The target is a transcriptional regulator LacI/GalR-like sensor domain-containing protein from Pseudomonadota.

Target sequence: MPLAFTTSLHLAILGELLAQDPAIRAITCSADQLAQGVVVEALARGLRVPDDIAVCGFGNAEFSAHTVPSLTTVNVDGAAIGRLAGEMILARCRGETVPERIVDVGFEVVQRKSA

Starting minibinder sequence: SDDEVDELFDELEDMVEEVFGDDEGNQLKNYYLLAFKALKEQFKNNPKKVKALKAFVAEAKKRFGKVDLDDEEEAIEFLREVLEEVIDIANN

Predicted starting complex, target first:
Amino acid sequence: MPLAFTTSLHLAILGELLAQDPAIRAITCSADQLAQGVVVEALARGLRVPDDIAVCGFGNAEFSAHTVPSLTTVNVDGAAIGRLAGEMILARCRGETVPERIVDVGFEVVQRKSA
Amino acid sequence: SDDEVDELFDELEDMVEEVFGDDEGNQLKNYYLLAFKALKEQFKNNPKKVKALKAFVAEAKKRFGKVDLDDEEEAIEFLREVLEEVIDIANN
């Protein structure tokens, strides 16, 4: 059995991805709206989500809980990101050095039925 | 026939329009409309699936007449159930 393949879907459509690599079984999308499009295209092709192809979105948009299947996605705390960015800008304006390090802004996989 | 499939899916899409009304920017409305349009292709030239769909749409219309459209949660849950069954018919 071949290994499952995944790819990040940003601007491509499912048909073009499958034509290039028919072994794709999972797709992650940079936005829930793109993931919605992949799920709808899978329905048009008679592909079952997640059984034939798993789909994960990003952003935890309100509609994603109410689709069929409901969309597995990632919730990111936008307020925390905005606060961190603001602190970095202010530090630069004051001539302070912002330490270079990995900053964990927190995100959560919201497990639903699409993956 | 293809005319019969068109009529059945027009009925399903009418339910979506009644639940959401004239809210053209609503992402969930757009999802349901696109989902039904995508599924329609799986019923063309498949009389066994069309027969099953016809029976289901007739029952769904009766149930829809009893749905409280002012209760958003009830109305959206009804559409979810309808779409789930149409997907099941298309896949089996």

All structures and binding outcomes here are computed predictions, with no affinity measurements behind them.

## Mutant 1

The binder substitutions Gln27→Glu + Leu28→Ile + Gln42→Ala + Arg80→Lys rank lower than the starting design, which remains the incumbent. In that design, binder helix 2 places Gln27 against target Gln33 and Phe63, and Leu28 against target Phe63 and His66. Further along, Gln42 hydrogen bonds to the backbone of target Leu43, while Arg80, on helix 4, rests on target Val68. The mutant has no reliable modelled pose. Alanine cannot make a side-chain hydrogen bond, but any of the substitutions could be responsible.

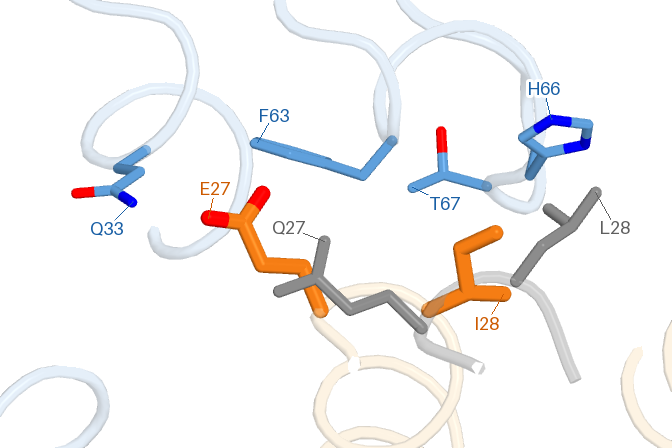
Binder Gln27→Glu + Leu28→Ile beside target Gln33, Phe63, His66 and Thr67, with old side chains gray, new ones orange and target residues blue. Each close-up shows one of several predicted models, with close polar atoms joined by dashes; some don't hold up in repeat predictions, and the text doesn't count them.

## Mutant 2

Tyr32→Phe is predicted to bind much more weakly. Binder Tyr32 hydrogen bonds to the backbone of target His66, in a helix, and with phenylalanine there the binder cannot be placed with confidence. The only thing removed is the hydroxyl, which suggests that this bond is an important anchor and that the ring alone is not enough.

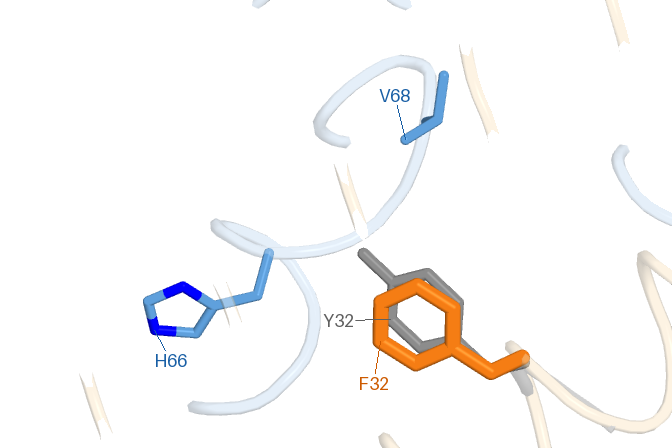
Binder Tyr32→Phe, overlaid on the incumbent's pose, near target His66 and Val68.

## Mutant 3

The predicted effect of Asn91→Asp is negative. Binder Asn91, at the end of helix 4, lies against Arg48 in a target loop. An acid might seem a natural partner for arginine, yet the mutant yields no dependable complex. One possibility is that the loop's backbone carbonyls suit a hydrogen-bond donor, which asparagine is and aspartate is not.

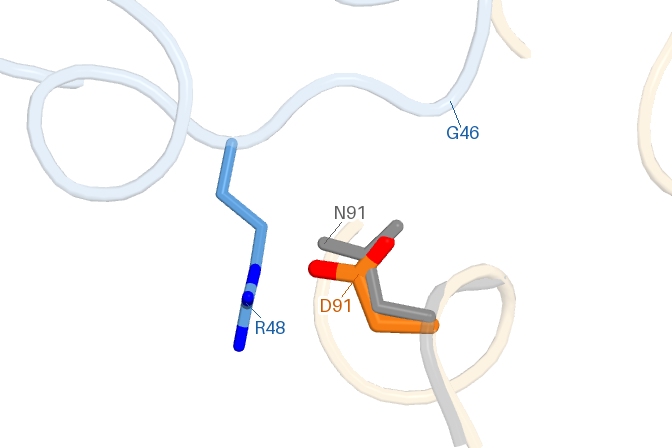
Binder Asn91→Asp, superimposed on the incumbent's pose, with target Gly46 and Arg48.

## Mutant 4

Tyr31→Trp + Ala38→Gln + Leu39→Ala + Arg80→Gln is far inferior by the score. Binder Tyr31 normally sits among target Gln36, Val40 and Thr67 and hydrogen bonds to the backbone of target Val68. Binder Ala38 fits against target Val40, Leu43 and Ala44, with binder Leu39 also on Leu43 and Arg80 on Val68. The mutant's placement is uncertain. Larger side chains at 31 and 38 may crowd the interface while smaller ones at 39 and 80 leave gaps, but these effects cannot be separated.

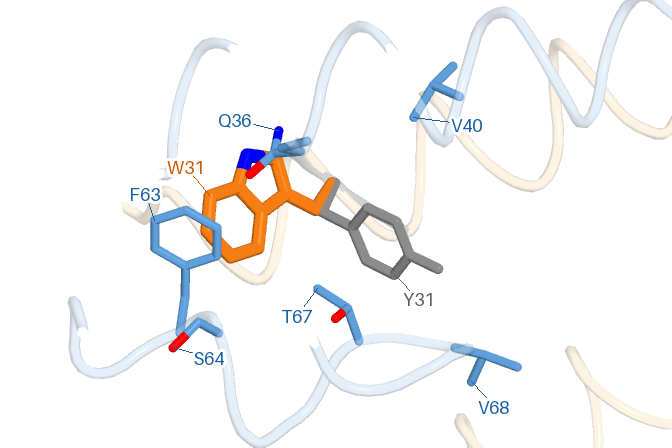
Binder Tyr31→Trp, laid over the incumbent's pose, among target Gln36, Val40, Phe63, Ser64, Thr67 and Val68.

## Mutant 5

Leu28→Ser + Ala35→Phe + Gln42→Met + Ile87→Trp is expected to hurt badly. In the incumbent, binder Ala35 just grazes target Val40 and Leu43, and binder Ile87 lies on target Leu43 and Val68. No convincing pose emerges with large aromatics in their place, perhaps because the binder's helices already sit too close to the target to admit them. Serine also strips away the nonpolar bulk that covers target Phe63, and methionine gives up the amide at 42, so no single cause stands out.

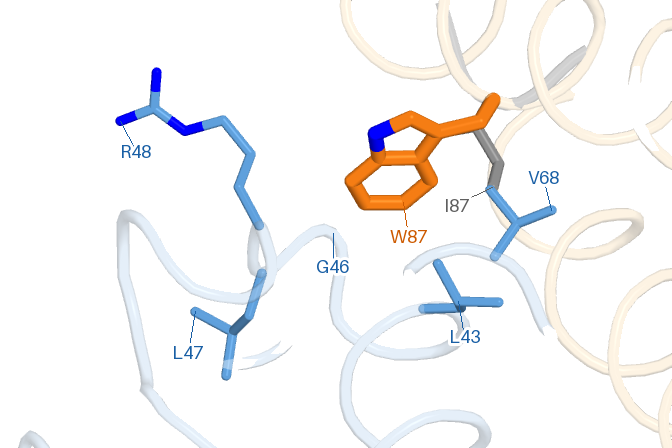
Binder Ile87→Trp, set on the incumbent's pose, near target Leu43, Gly46, Leu47, Arg48 and Val68.

## Mutant 6

Asn91→Arg is predicted to bind more tightly and becomes the incumbent. Binder Arg91 keeps asparagine's contact with target Arg48 and adds a hydrogen bond to the backbone of target Leu47. A long donor side chain probably reaches the loop's backbone more easily than a short one. Together with the aspartate result, this suggests that reach and hydrogen bonding matter more here than complementing the charge of Arg48.

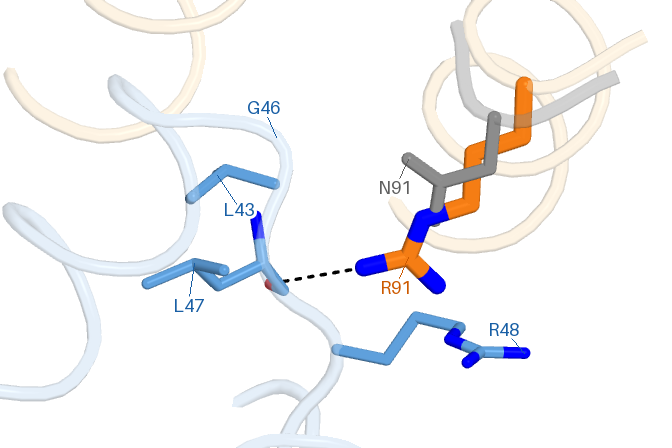
Binder Asn91→Arg beside target Leu43, Gly46, Leu47 and Arg48.

## Mutant 7

Arg91→Gln ranks lower than the incumbent. Binder Gln91 only brushes target Leu43, Leu47 and Arg48, losing both the backbone hydrogen bond and the close contact with Arg48. Glutamine can donate hydrogen bonds, so being a donor seems insufficient without arginine's length or charge. Arg91 stays.

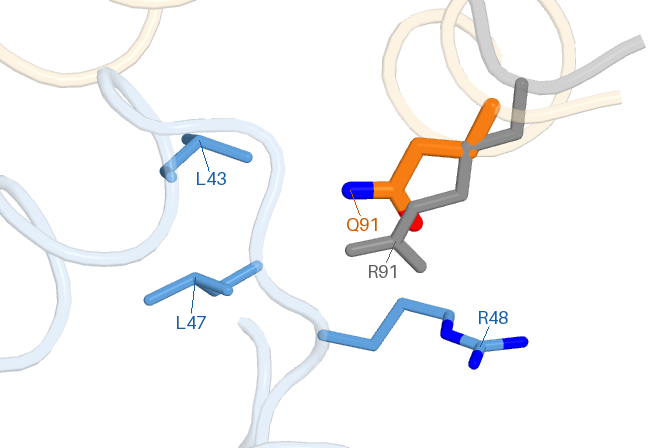
Binder Arg91→Gln with target Leu43, Leu47 and Arg48.

## Mutant 8

For Tyr32→Leu + Ala35→Gly + Gln42→Arg + Glu84→Ala, the predicted effect is strongly negative. The complex is no longer modelled with confidence. Leucine cannot reproduce the bond from binder Tyr32 to the backbone of target His66, a plausible cause given mutant 2. Glycine may also loosen binder helix 2, and alanine shortens a side chain that rests on target Val68. The mutant reveals little about arginine as a replacement for Gln42 at the backbone of target Leu43.

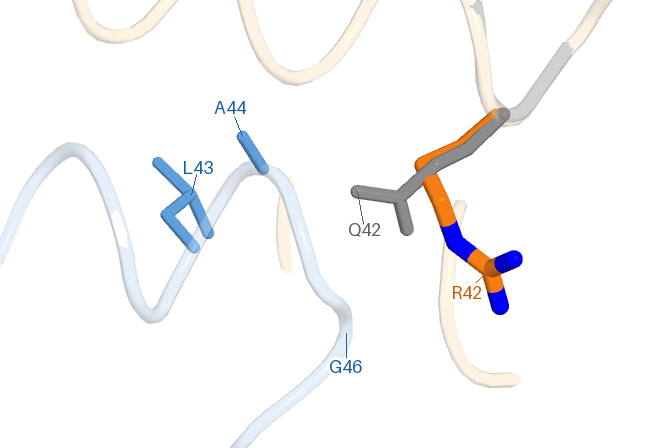
Binder Gln42→Arg, overlaid on the incumbent's pose, near target Leu43, Ala44 and Gly46.

## Mutant 9

Leu39→Val leaves the ranking about unchanged. Binder Val39 touches target Leu43 just as leucine does, so this nonpolar contact appears to tolerate a somewhat smaller side chain. With nothing gained, the incumbent keeps Leu39.

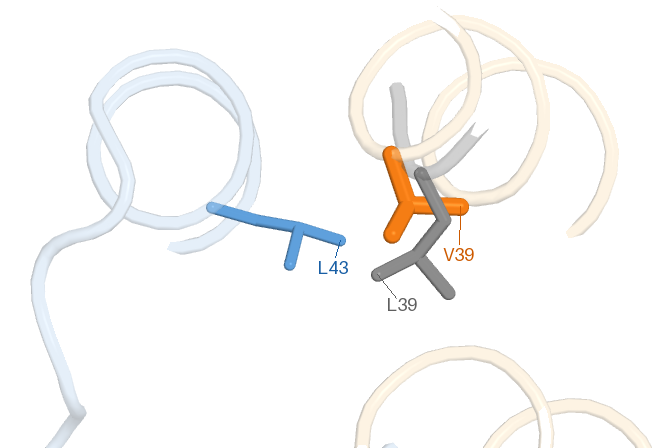
Binder Leu39→Val against target Leu43.

## Mutant 10

Glu84→Leu is predicted to bind far more weakly. Binder Glu84, on helix 4, leans on Val68 in a target loop, and the leucine mutant has no trustworthy pose. That contact does not explain the result, since leucine ought to suit a valine neighbour. Glutamate's charge or unbranched stem may serve a purpose that the contact alone does not reveal.

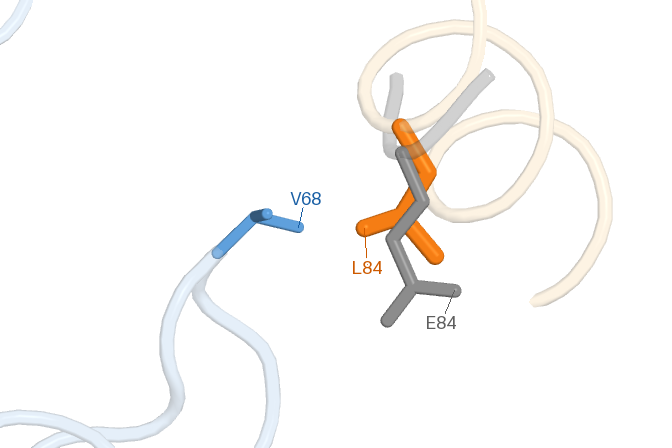
Binder Glu84→Leu next to target Val68.

## Mutant 11

Tyr31→Arg ranks far lower. The ring of binder Tyr31 lies between the target helix carrying Gln36 and Val40 and the loop carrying Thr67 and Val68. With arginine, the binder finds no well-defined position. Although arginine can donate hydrogen bonds, a flexible, charged chain is probably a poor stand-in for a compact ring in this partly nonpolar pocket.

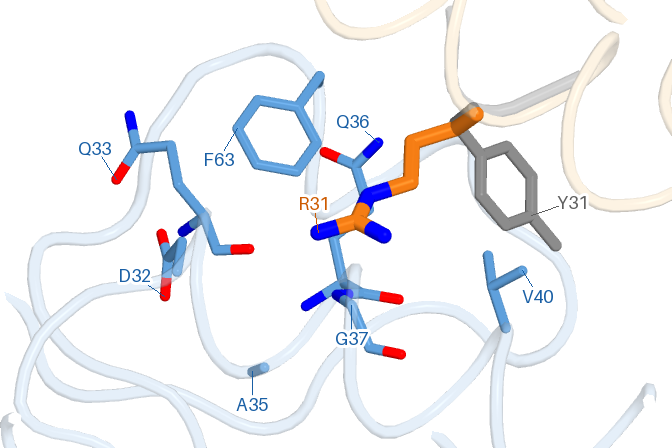
Binder Tyr31→Arg, superimposed on the incumbent's pose, with target Asp32, Gln33, Ala35, Gln36, Gly37, Val40 and Phe63.

## Mutant 12

Gln27→Ser + Tyr31→Thr + Tyr32→Gln + Ala38→Ser is markedly inferior by the score. In the incumbent, binder Gln27 hydrogen bonds to target Gln33, both tyrosines bond to the target's backbone, and binder Ala38 touches target Ala44. The mutant's binding mode is unresolved. The replacements are all polar, but those at 27, 31 and 32 are shorter and may not reach the same partners. Losing both rings is a likely contributor, though it is not isolated here.

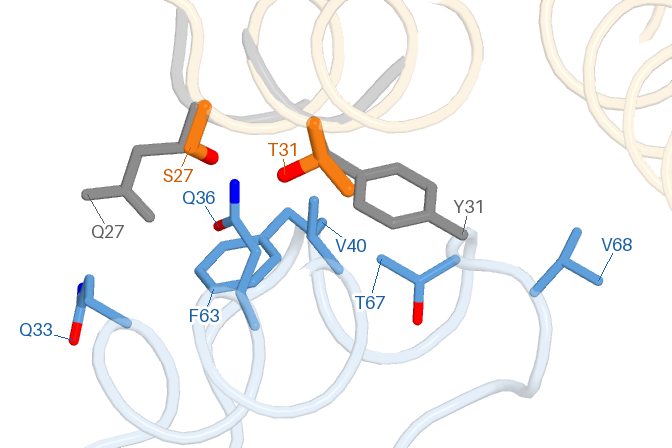
Binder Tyr31→Thr + Gln27→Ser, laid over the incumbent's pose, among target Gln33, Gln36, Val40, Phe63, Thr67 and Val68.

## Mutant 13

Leu28→Tyr is expected to hurt severely. Binder Leu28 nestles against target Phe63 and His66, but the tyrosine mutant cannot be positioned reliably. Aromatic neighbours do not guarantee room for another ring, and leucine's size and shape may simply fit better. The isoleucine and serine tried earlier agree with that reading, although both came with other substitutions.

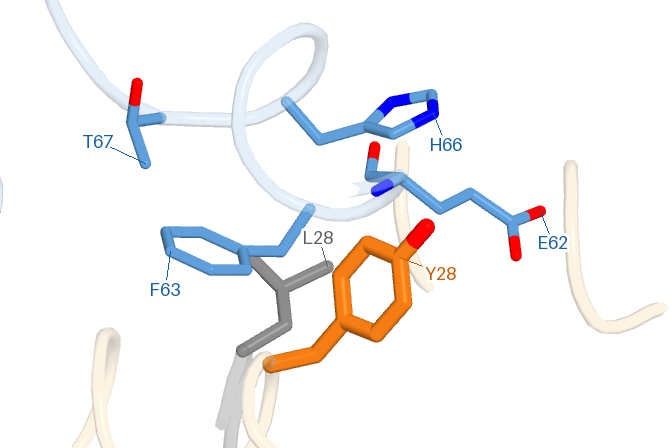
Binder Leu28→Tyr near target Glu62, Phe63, His66 and Thr67.

## Mutant 14

The predicted effect of Tyr31→His is positive, and this mutant takes over as the incumbent. Binder His31 preserves the hydrogen bond to the backbone of target Val68 and adds one to target Gln36. It stays against Gln36 and Thr67, and trades contact with Val40 for contact with Val68.

Its neighbours adjust too: binder Leu28 gains target Thr67 and loses Phe63, while binder Tyr32 now touches target Val68. The smaller ring may let helix 2 settle closer to the target loop while still filling the pocket.

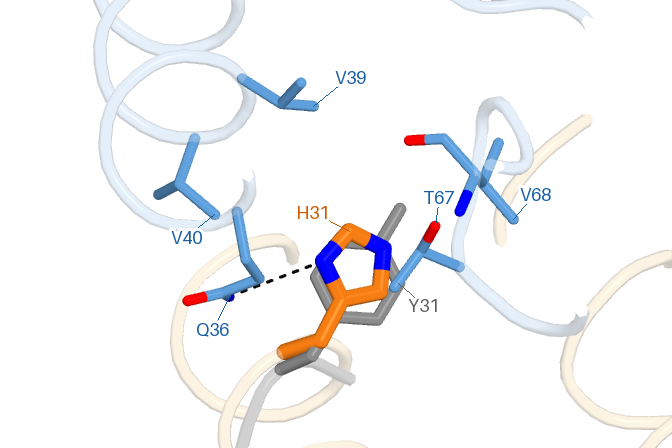
Binder Tyr31→His among target Gln36, Val39, Val40, Thr67 and Val68.

## Mutant 15

His31→Phe + Leu34→Asn + Glu41→Pro + Gln42→Arg ranks higher, and all of these substitutions are carried forward. Binder Phe31 gives up histidine's hydrogen bonds but fits against target Val39 and Val40 as well as Gln36, Thr67 and Val68. Binder Leu28 also regains target Phe63.

Binder Asn34 touches target Val40 as leucine did, and binder Arg42 maintains the bond to the backbone of target Leu43. Position 41 has no consistent target contact before or after. Fuller nonpolar packing at 31 is a reasonable explanation, but no substitution can take sole credit. The result does suggest that a ring of suitable size matters more at 31 than hydrogen bonding, and that Arg42 is tolerated despite its presence in mutant 8.

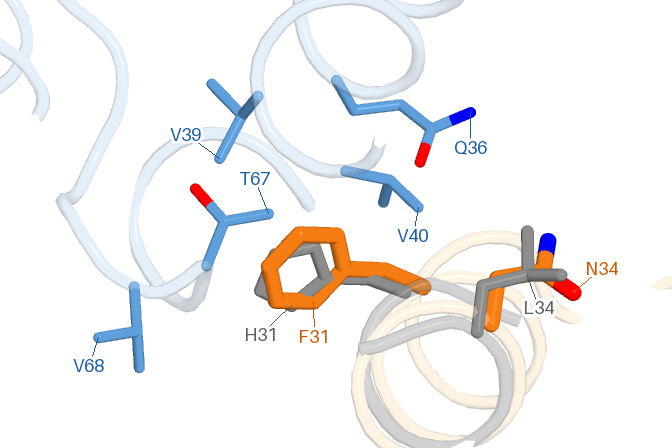
Binder His31→Phe + Leu34→Asn with target Gln36, Val39, Val40, Thr67 and Val68.

## Mutant 16

Leu28→Glu + Leu39→Glu + Leu83→Tyr + Ile87→Val is predicted to bind much more weakly. These are all nonpolar contact positions in the incumbent: binder Leu28 meets target Phe63, His66 and Thr67, binder Leu39 and Ile87 meet target Leu43, and binder Leu83 meets target Val68. No credible pose results. Burying glutamates against nonpolar surfaces is probably costly, though the size changes on helix 4 could also contribute.

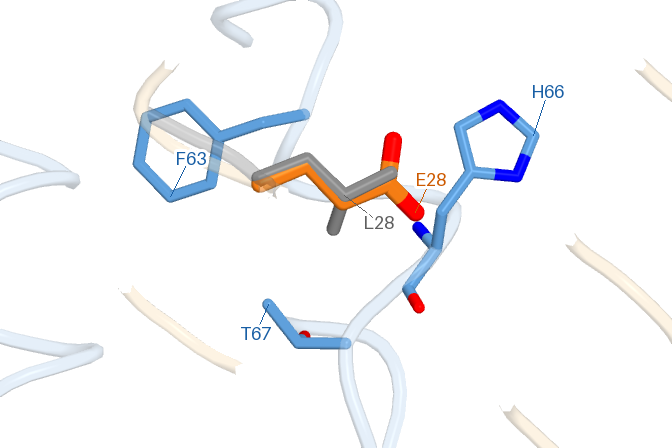
Binder Leu28→Glu, set on the incumbent's pose, beside target Phe63, His66 and Thr67.

## Mutant 17

Ala38→Lys is inferior by the score, so alanine stays. Binder Lys38 keeps the contact with target Ala44 and adds target Val40. Elsewhere, binder Arg80 gains hydrogen bonds to the backbones of target Ala65 and Thr67 and comes to rest on His66. These added contacts do not account for the lower rank. A long, charged side chain may be unwelcome against this nonpolar face of the target helix.

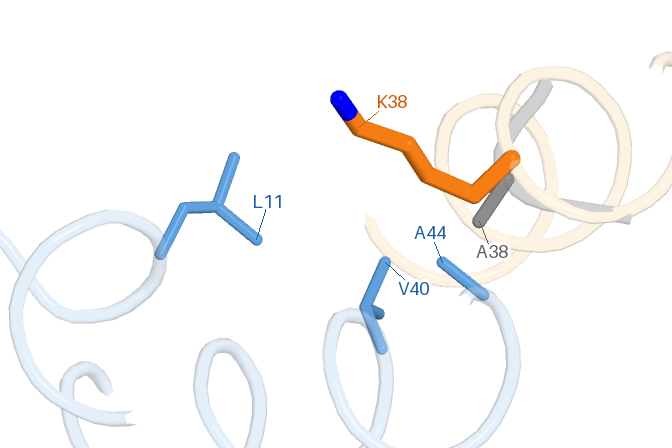
Binder Ala38→Lys near target Leu11, Val40 and Ala44.

## The resulting design

The best design is mutant 15, which ranks far higher than the start and has a confidently predicted interface. Relative to the start, it carries Tyr31→Phe + Leu34→Asn + Glu41→Pro + Gln42→Arg + Asn91→Arg.

Final sequence: SDDEVDELFDELEDMVEEVFGDDEGNQLKNFYLNAFKALKPRFKNNPKKVKALKAFVAEAKKRFGKVDLDDEEEAIEFLREVLEEVIDIARN

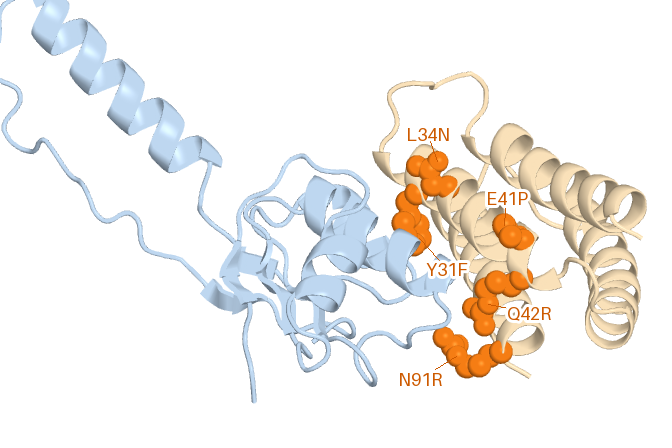
The whole final complex, with the target pale blue, the binder pale orange and side chains that differ from the start as orange spheres.

## What the target wants

The predictions favor a binder that covers the target's helical surface from Gln33 to Ala44 and its neighbouring stretch from Phe63 to Val68. On binder helix 2, position 31 wants a modest aromatic ring, with phenylalanine in the best design and histidine outranking tyrosine. Position 32 wants tyrosine, apparently for its hydroxyl's bond to the backbone of target His66, and 28 favors leucine against target Phe63. Alanine suits 38, and either leucine or valine suits 39. Gln27 and Arg42 supply hydrogen bonds at the ends of this surface, to target Gln33 and the backbone of Leu43.

On binder helix 4, the best design keeps Arg80, Leu83 and Glu84 around target Val68, Ile76 on target His66, and Ile87 on target Leu43. Arginine is favored at 91, beside target Arg48, although its bond to target Leu47 does not persist in the final model.

The single substitutions argue against Tyr28, Arg31, Phe32, Lys38, Leu84, and Asp91 or Gln91 in the binder. More tentatively, the combined mutants advise against adding bulky rings or acids where the binder already lies close to the target's nonpolar residues.